Learning a Binding Site on Ribosomal Protein uL22, One Mutation at a Time

The target is the bacterial large ribosomal subunit protein uL22, which binds ribosomal RNA in the cell; the chain used here may be one domain of it.

Target sequence: MEAQATAKYLRISPSKLMQVIPLIKGKRGDVAENILQMTQKKASYLIHKTLASCFANLRMRSPLSELKDIRIKNIMVGPGPTMKRTIPISRGRANRILKRTAHLTVLIEKV

The binder is a 77-residue minibinder with a leading loop and two helices.

Starting binder sequence: PEWVEFSEGVSYAEKTRRMIRVYERKRDEQREIIAEYEELGLGSPGNEEYMLHKQSLQLILEELEDLNELYEEALQQ

Structure prediction before any mutation:
């Protein structure tokens, strides 16, 4: 039994998400959650939220499942569009700056 | 289409290299656009569209630098 969740347009660059992936890929769900919670990075927070969504999707079909019953099967990272931000500058002028974004998919399976 | 999967069977270094190739394509596309602006005489700091393309290129180059660092680290493991 598998479940997945996708988070699109995350305000983070793909490289920062990719830095965290080796720490959790293939890990048991409870181990992965502990790693993500101990890591003080935006990437870890975003991956943790996506994992939580993924696990919630699994529990819809398997309500008694616990994080220790699942493992991280796959993680997919995609480049997102550059997101335009308007920042105010003085004298009533505004400036547009571009920010990197990414897409993230987490796939879990029951052990 | 341009997703990089971190499933079994392919090294993290190879997955990182795949993302590098995605961004190298993006870099080349922006360079081509910027060159067209400059050829037409529209490549000035006062041209907002030109400056947005320059900013986009800068972000791509910064991401490539970060990805290349990850790739080199992966090879040293």
């Amino acid at each position: 039994m598998e479940a997945q969740a996708t988070a699109k347009y995350l305000r983070i660059s793909p490289s920062k998400l990719m830095q965290v992936i080796p720490l959790i890929k293939g890990k048991r769900g409870d181990v992965a959650e502990n790693i993500l919670q101990m890591t003080q990075k935006k990437a870890s927070y975003l991956i943790h939220k996506t994992l939580a969504s993924c696990f919630a999707n699994l529990r819809m079909r398997s309500p008694l499942s616990e994080l220790k019953d699942i493992r991280i099967k796959n993680i997919m990272v995609g480049p997102g569009p550059t997101m335009k931000r308007t920042i105010p500058i003085s004298r009533g002028r505004a400036n547009r700056i571009l920010k990197r974004t990414a897409h993230l998919t987490v796939l879990i399976e029951k052990v | 289409p341009e997703w990089v999967e971190f499933s079994e069977g392919v090294s993290y270094a190879e997955k990182t290299r795949r993302m590098i190739r995605v961004y190298e394509r993006k870099r080349d596309e922006q360079r081509e656009i910027i060159a067209e602006y400059e050829e037409l005489g529209l490549g000035s700091p006062g041209n907002e569209e030109y400056m947005l393309h320059k900013q986009s290129l800068q972000l791509i180059l910064e991401e490539l630098e970060d990805l290349n660092e990850l790739y080199e680290e992966a090879l040293q493991q």

The site has three neighbouring parts. A target helix offers Pro14, Ser15, Met18, Gln19, Ile21 and Pro22, a mostly greasy surface. Beside it, a strand running from Asn74 to Pro79 exposes backbone as well as side chains. A loop from Arg96 to Arg100 adds Leu98 and positive charge. In the starting design, the binder's leading loop lies along the strand, its first helix covers Met18 and Pro79, and its second helix reaches Leu98, Ser15 and Arg100.

All the structures and all the verdicts on binding below are computed by a model; none is measured in an assay. Each mutant is compared with the baseline, the best design so far.

1. In silico, the Asn68→His mutant's predicted affinity is on par with the baseline, which stays as it was. Residue 68 is on the binder's second helix, and neither the old asparagine nor the new histidine holds a steady contact with the target. A swap at a position that does not touch the target plausibly changes little.

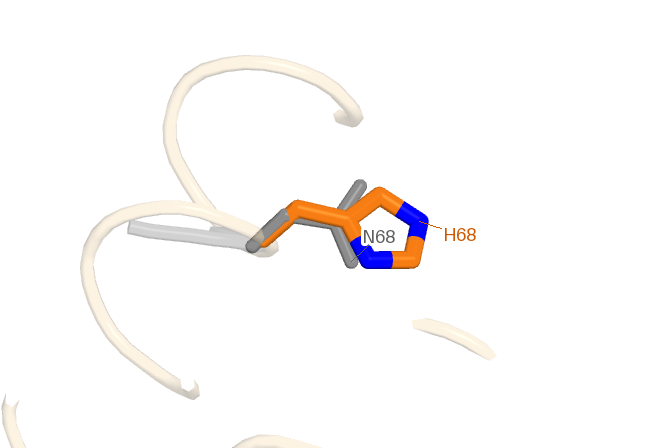
Asn68→His, with the old side chain in gray and the new one in orange; no target residue, which would be blue, is close enough to be drawn. Here and below, any dashes link polar atoms that lie close in one sampled model; the text counts only contacts that most of the models share.

2. Scored in silico: Glu48→Tyr/Glu63→Asp. Verdict: a large predicted loss, so the baseline is kept. In the baseline, Glu48 only brushes target Arg96, while Glu63 hydrogen-bonds to Ser15 and its backbone and forms a salt bridge with Arg100. The mutant's pose is too uncertain to read new contacts. Aspartate keeps the charge but is shorter, which may cost reach; the two mutations are not separated here.

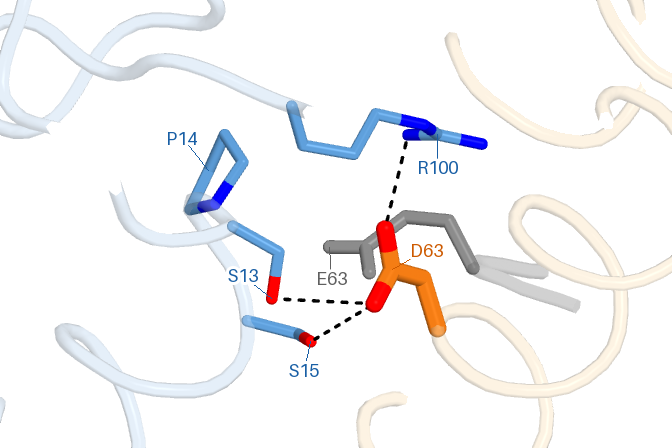
Glu63→Asp beside target residues Ser13, Pro14, Ser15 and Arg100.

3. Summary line: Glu5→Ala/Phe6→Leu and predicted binding to the target. Direction: sharply downward, and the baseline stands. Both residues sit in the binder's leading loop. Glu5 lies against Met76, while Phe6 fills a pocket of Met18, Ile21, Ile75 and Val77, and its backbone bonds to the strand. Leucine is greasy but smaller and not aromatic, so it may fill that pocket less well. The pair cannot be untangled.

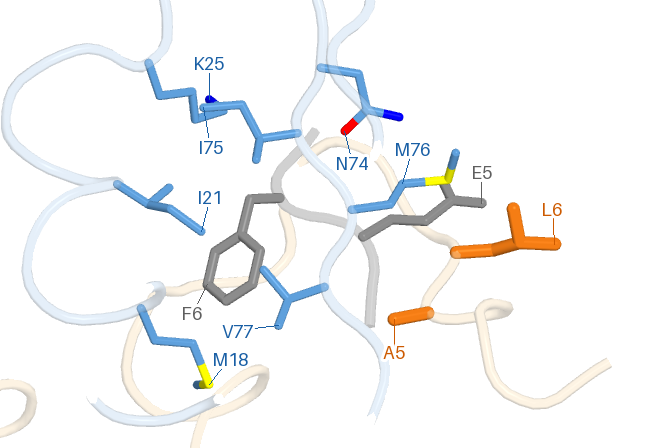
Phe6→Leu and Glu5→Ala, laid onto the earlier pose, near target residues Met18, Ile21, Lys25, Asn74, Ile75, Met76 and Val77.

4. In silico, the Thr16→Ile mutant's predicted affinity improves over the baseline, and this design is carried forward. Residue 16 is on the first helix and rests on target Met18 both before and after. Isoleucine is larger and greasier than threonine, which probably suits a methionine better. Elsewhere, Leu52 picks up a contact with Lys84 and Leu67 loses one with Met18.

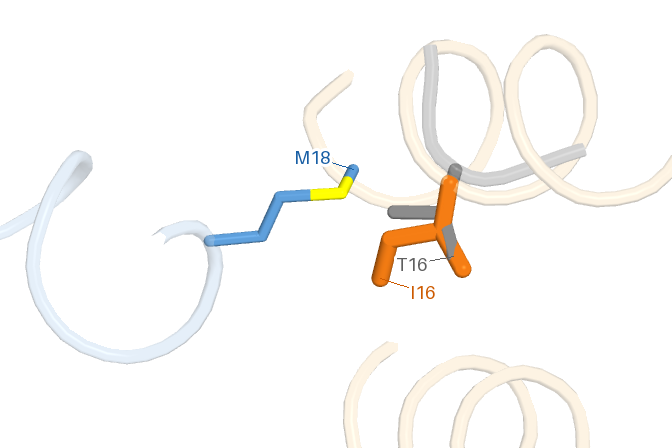
Thr16→Ile against target residue Met18.

5. Scored in silico: Ile16→Phe/Glu63→Ala. Verdict: a large predicted loss; the baseline keeps Ile16 and Glu63. Ile16 covers Met18, and Glu63 holds Ser15 and Arg100. Alanine can make neither the hydrogen bonds nor the salt bridge of glutamate, a likely contributor. Whether phenylalanine also hurts remains open, since the model gives no dependable pose.

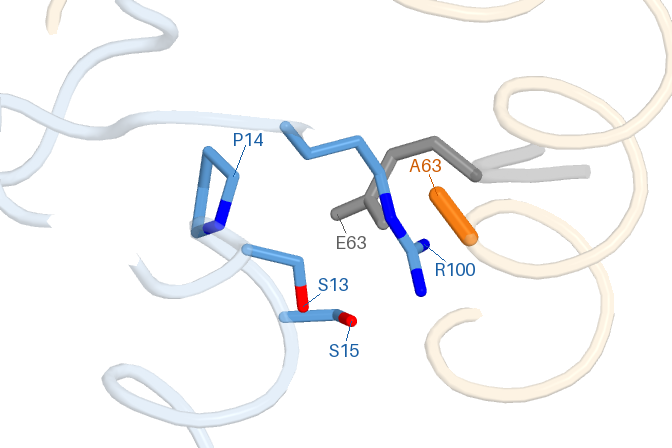
Glu63→Ala beside target residues Ser13, Pro14, Ser15 and Arg100.

6. Summary line: Gln55→Met/Glu63→Trp and predicted binding to the target. Direction: steeply downward, with no change to the baseline. Both positions are on the second helix. Gln55 lies against target Leu98, and Glu63 again holds Ser15 and Arg100. Tryptophan is bulky and uncharged, so it cannot replace the salt bridge. Methionine's share in the loss is unknown.

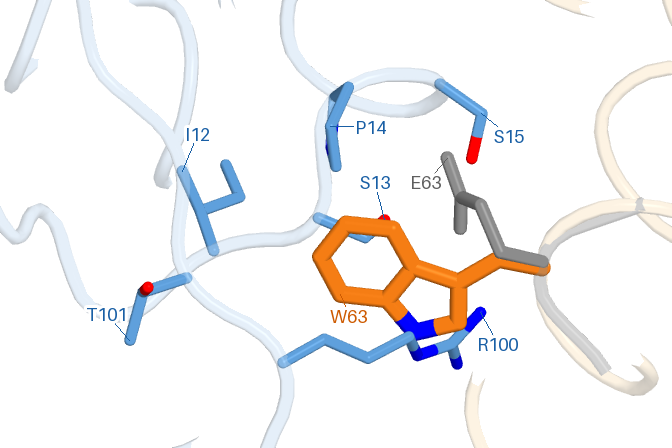
Glu63→Trp, laid onto the earlier pose, near target residues Ile12, Ser13, Pro14, Ser15, Arg100 and Thr101.

7. In silico, the Val4→Thr/Ile16→Arg mutant's predicted affinity falls far below the baseline, which is retained. Val4, in the leading loop, pairs backbone to backbone with target Val77, while Ile16 covers Met18. Arginine would put a positive charge where a greasy side chain sits, a plausible source of trouble. Threonine's part cannot be isolated.

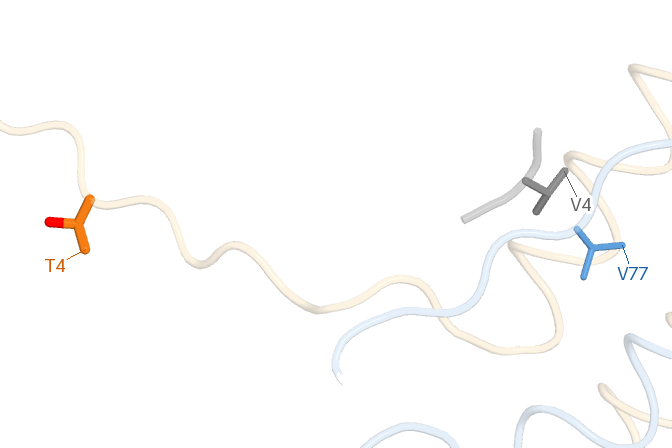
Val4→Thr, laid onto the earlier pose, near target residue Val77.

8. Scored in silico: Ser7→Leu/Tyr23→Ile. Verdict: a large predicted loss, and neither mutation is kept. Ser7, in the loop, grazes target Lys25 and Asn74. Tyr23, on the first helix, lies against Pro14 and Pro79. Isoleucine lacks the flat aromatic ring that often pairs well with proline, which may matter here, but leucine at position 7 could be equally to blame.

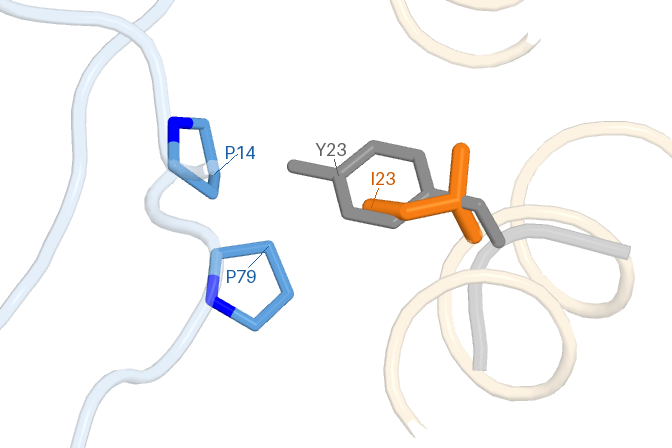
Tyr23→Ile beside target residues Pro14 and Pro79.

9. Summary line: Phe6→Leu/Glu63→Arg and predicted binding to the target. Direction: far downward; the baseline is unchanged. Phe6 sits among Met18, Ile21, Ile75 and Val77, and Glu63 pairs with Arg100. Arginine reverses the charge at position 63, so attraction to Arg100 should become repulsion. How much the smaller leucine adds is not resolved.

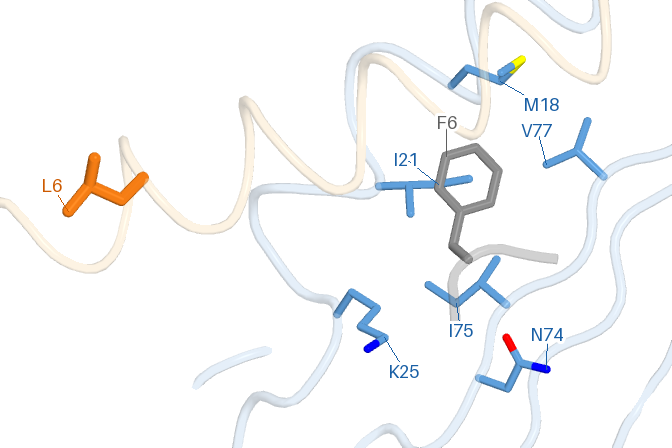
Phe6→Leu, laid onto the earlier pose, near target residues Met18, Ile21, Lys25, Asn74, Ile75 and Val77.

10. In silico, the Glu63→Ile mutant's predicted affinity drops far below the baseline, which holds its place. This time nothing else changes, so the loss belongs to position 63. The baseline glutamate hydrogen-bonds to Ser15 and its backbone and makes a salt bridge with Arg100. Isoleucine has no polar or charged group to do either, the likely reason for the fall.

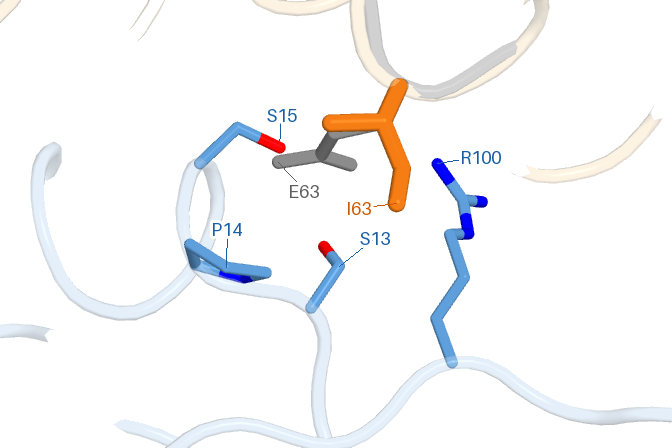
Glu63→Ile, laid onto the earlier pose, near target residues Ser13, Pro14, Ser15 and Arg100.

11. Scored in silico: Met19→Ser. Verdict: a large predicted loss, with Met19 kept in the baseline. This is another single mutation. Met19 is on the first helix and touches four target residues: Pro14, Met18, Val77 and Pro79. Serine is small and polar, so it probably leaves this greasy patch poorly covered.

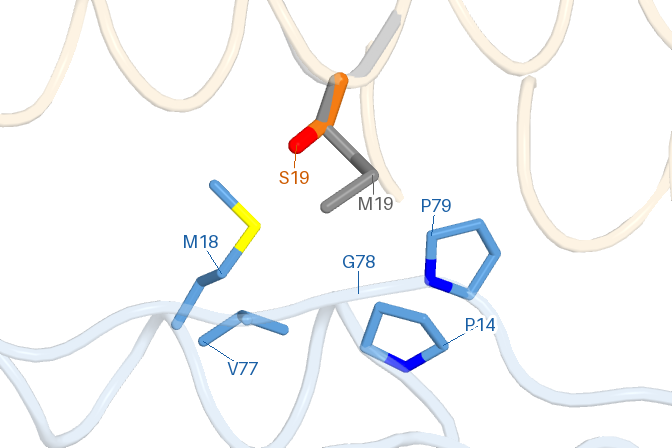
Met19→Ser, laid onto the earlier pose, near target residues Pro14, Met18, Val77, Gly78 and Pro79.

12. Summary line: Val4→Leu/Tyr12→Val and predicted binding to the target. Direction: strongly downward, so the baseline remains. Val4 pairs with Val77 through backbone alone. Tyr12, on the first helix, lies on Met18 and Pro22, and its side chain hydrogen-bonds to the backbone of Met18. Valine cannot form that bond, a probable cost, though leucine at position 4 may contribute.

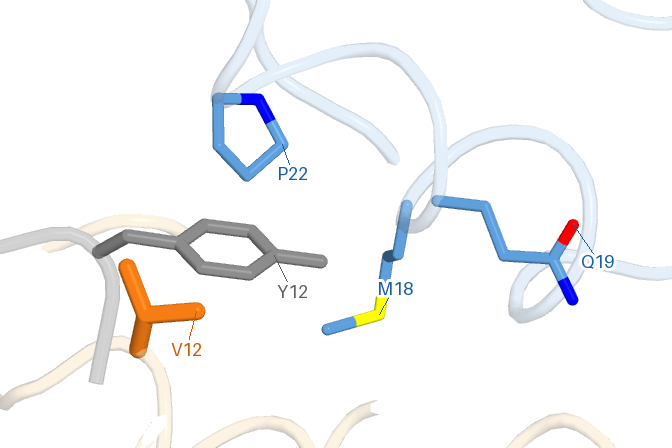
Tyr12→Val beside target residues Met18, Gln19 and Pro22.

13. In silico, the Phe6→Gln/Glu63→Gln mutant's predicted affinity declines greatly relative to the baseline, which carries on. Phe6 occupies the greasy pocket around Met18 and Ile75; Glu63 holds Ser15 and Arg100. Glutamine is nearly the size of glutamate but uncharged, so the salt bridge would go. At position 6 it is polar in greasy surroundings. Either change could drive the loss.

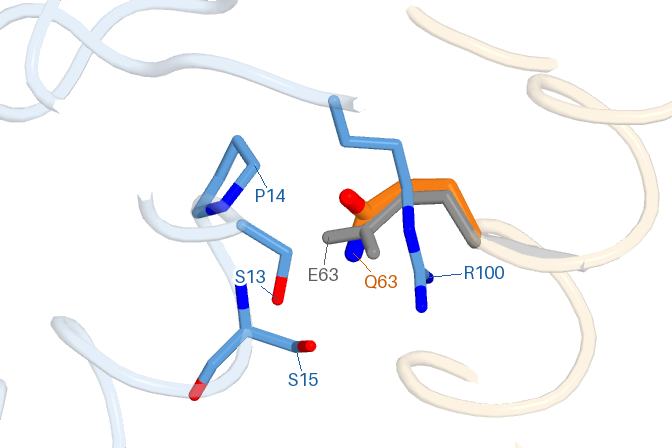
Glu63→Gln, laid onto the earlier pose, near target residues Ser13, Pro14, Ser15 and Arg100.

14. Scored in silico: Glu2→Asn/Gln55→Glu. Verdict: neutral as predicted, and the baseline is not replaced. In the loop, Glu2 rests on target Pro79, whereas Asn2 only grazes it. On the second helix, residue 55 lies against Leu98 before and after. The contact at position 2 seems to matter little, unless the two mutations offset each other.

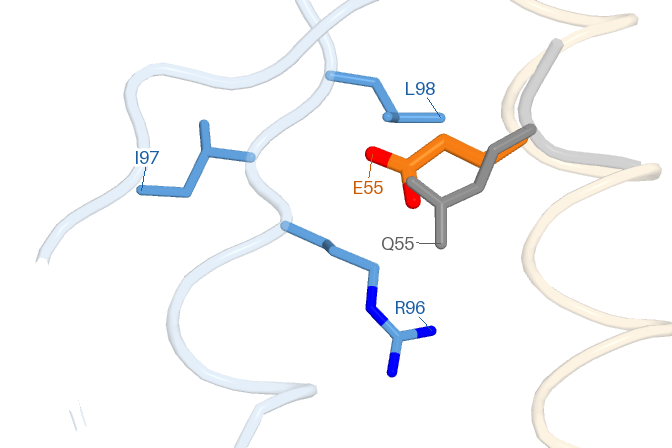
Gln55→Glu near target residues Arg96, Ile97 and Leu98.

15. Summary line: Glu5→Ser/Ser7→Glu and predicted binding to the target. Direction: upward, and both mutations enter the baseline. Ser5 keeps the hydrogen bond to Asn74 but loses the contact with Met76. Glu7 settles against Asn74, and its backbone hydrogen-bonds there. A negative charge near target Lys25 may also help. The gain belongs to the pair, as neither is tested alone.

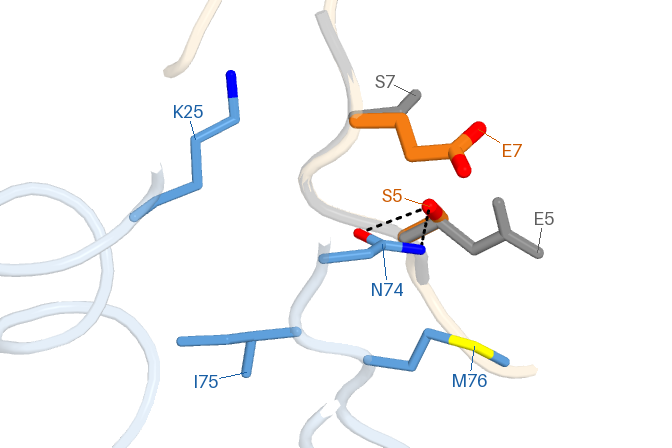
Glu5→Ser and Ser7→Glu near target residues Lys25, Asn74, Ile75 and Met76.

16. In silico, the Val4→Leu/Asp66→Leu mutant's predicted affinity falls far below the baseline, which stays. Leu4 preserves the backbone pairing with Val77. On the second helix, Asp66 has a salt bridge with Arg100, but Leu66 merely grazes Ser15 and Arg100. Losing that charge pair is a likely cause, though leucine at position 4 is not cleared. Leu59 also gives up contacts with Thr82 and Lys99.

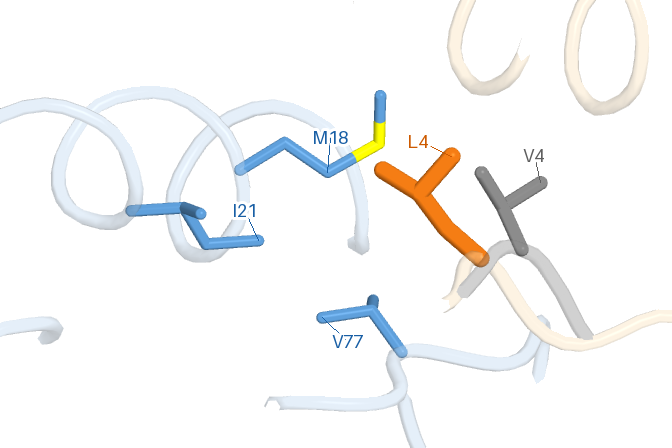
Val4→Leu near target residues Met18, Ile21 and Val77.

17. Scored in silico: Tyr23→Phe. Verdict: a plain predicted loss, so Tyr23 remains in the baseline. The ring still lies on target Pro14 and Pro79, and only the hydroxyl is gone. Glu63 loses a hydrogen bond to Ser13, but the contacts do not show why removing the hydroxyl matters.

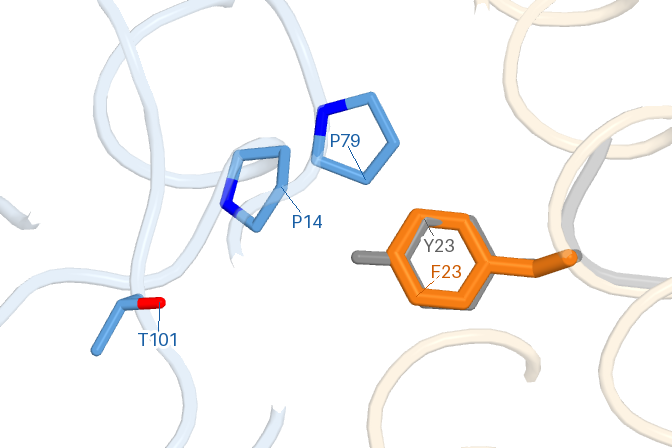
Tyr23→Phe beside target residues Pro14, Pro79 and Thr101.

18. Summary line: Lys15→Trp/Asn68→His and predicted binding to the target. Direction: far upward, making this the new baseline. On the first helix, Lys15 barely reaches Met18, whereas Trp15 covers Met18, Ile21 and Val77. A large aromatic side chain plausibly suits this greasy patch. His68 still has no steady contact, and the same mutation was neutral alone in an earlier baseline, so Trp15 is the likelier source. Phe6 shifts, losing contacts with Met18 and Ile75.

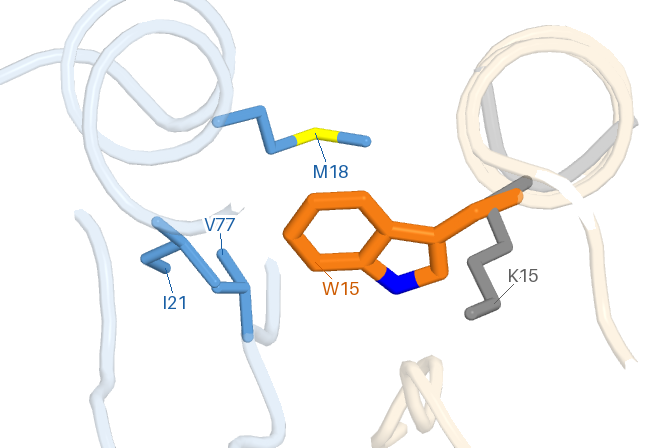
Lys15→Trp over target residues Met18, Ile21 and Val77.

This last mutant is the best design overall, and its binding is predicted to be far better than the starting design's. It differs from the start by Ser5, Glu7, Trp15, Ile16 and His68.

Final binder sequence: PEWVSFEEGVSYAEWIRRMIRVYERKRDEQREIIAEYEELGLGSPGNEEYMLHKQSLQLILEELEDLHELYEEALQQ

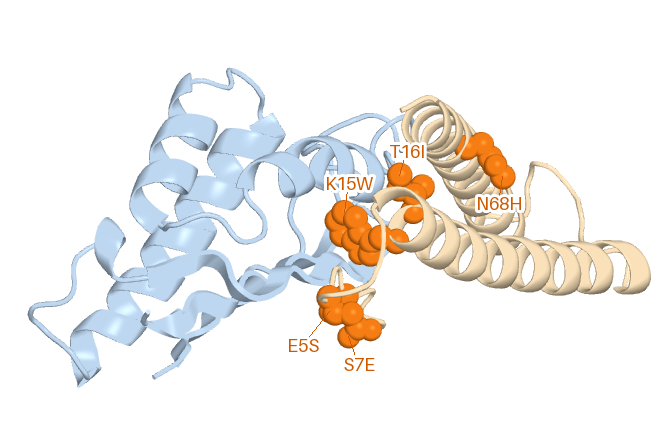
The whole final complex, with the target in pale blue, the binder in pale orange and the changed side chains as orange spheres.

What does this target want from a binder? The predictions favor a greasy first helix over Met18, Ile21, Val77 and Pro79. Position 19 needs a side chain like methionine, since serine alone is costly. Position 16 prefers isoleucine to threonine, and position 15 appears to reward tryptophan. Position 23 wants tyrosine, as even phenylalanine loses ground.

On the second helix, glutamate at position 63 is the clearest requirement. Every replacement tried goes with a large predicted loss, and isoleucine does so alone. Both charge and length seem to count beside Ser15 and Arg100. An acidic Asp66 probably helps for the same reason. Position 55 is more forgiving: glutamate is tolerated, at least alongside Asn2.

In the leading loop, Phe6 looks worth keeping, and the predictions favor Ser5 with Glu7, though these rest on paired mutations. The same doubt covers Val4, whose recorded contact is through its backbone, and Tyr12. What to avoid is greasy or positively charged residues facing Arg100, and small polar ones facing the Met18 patch. Positions without target contact, such as 68, offer little to gain.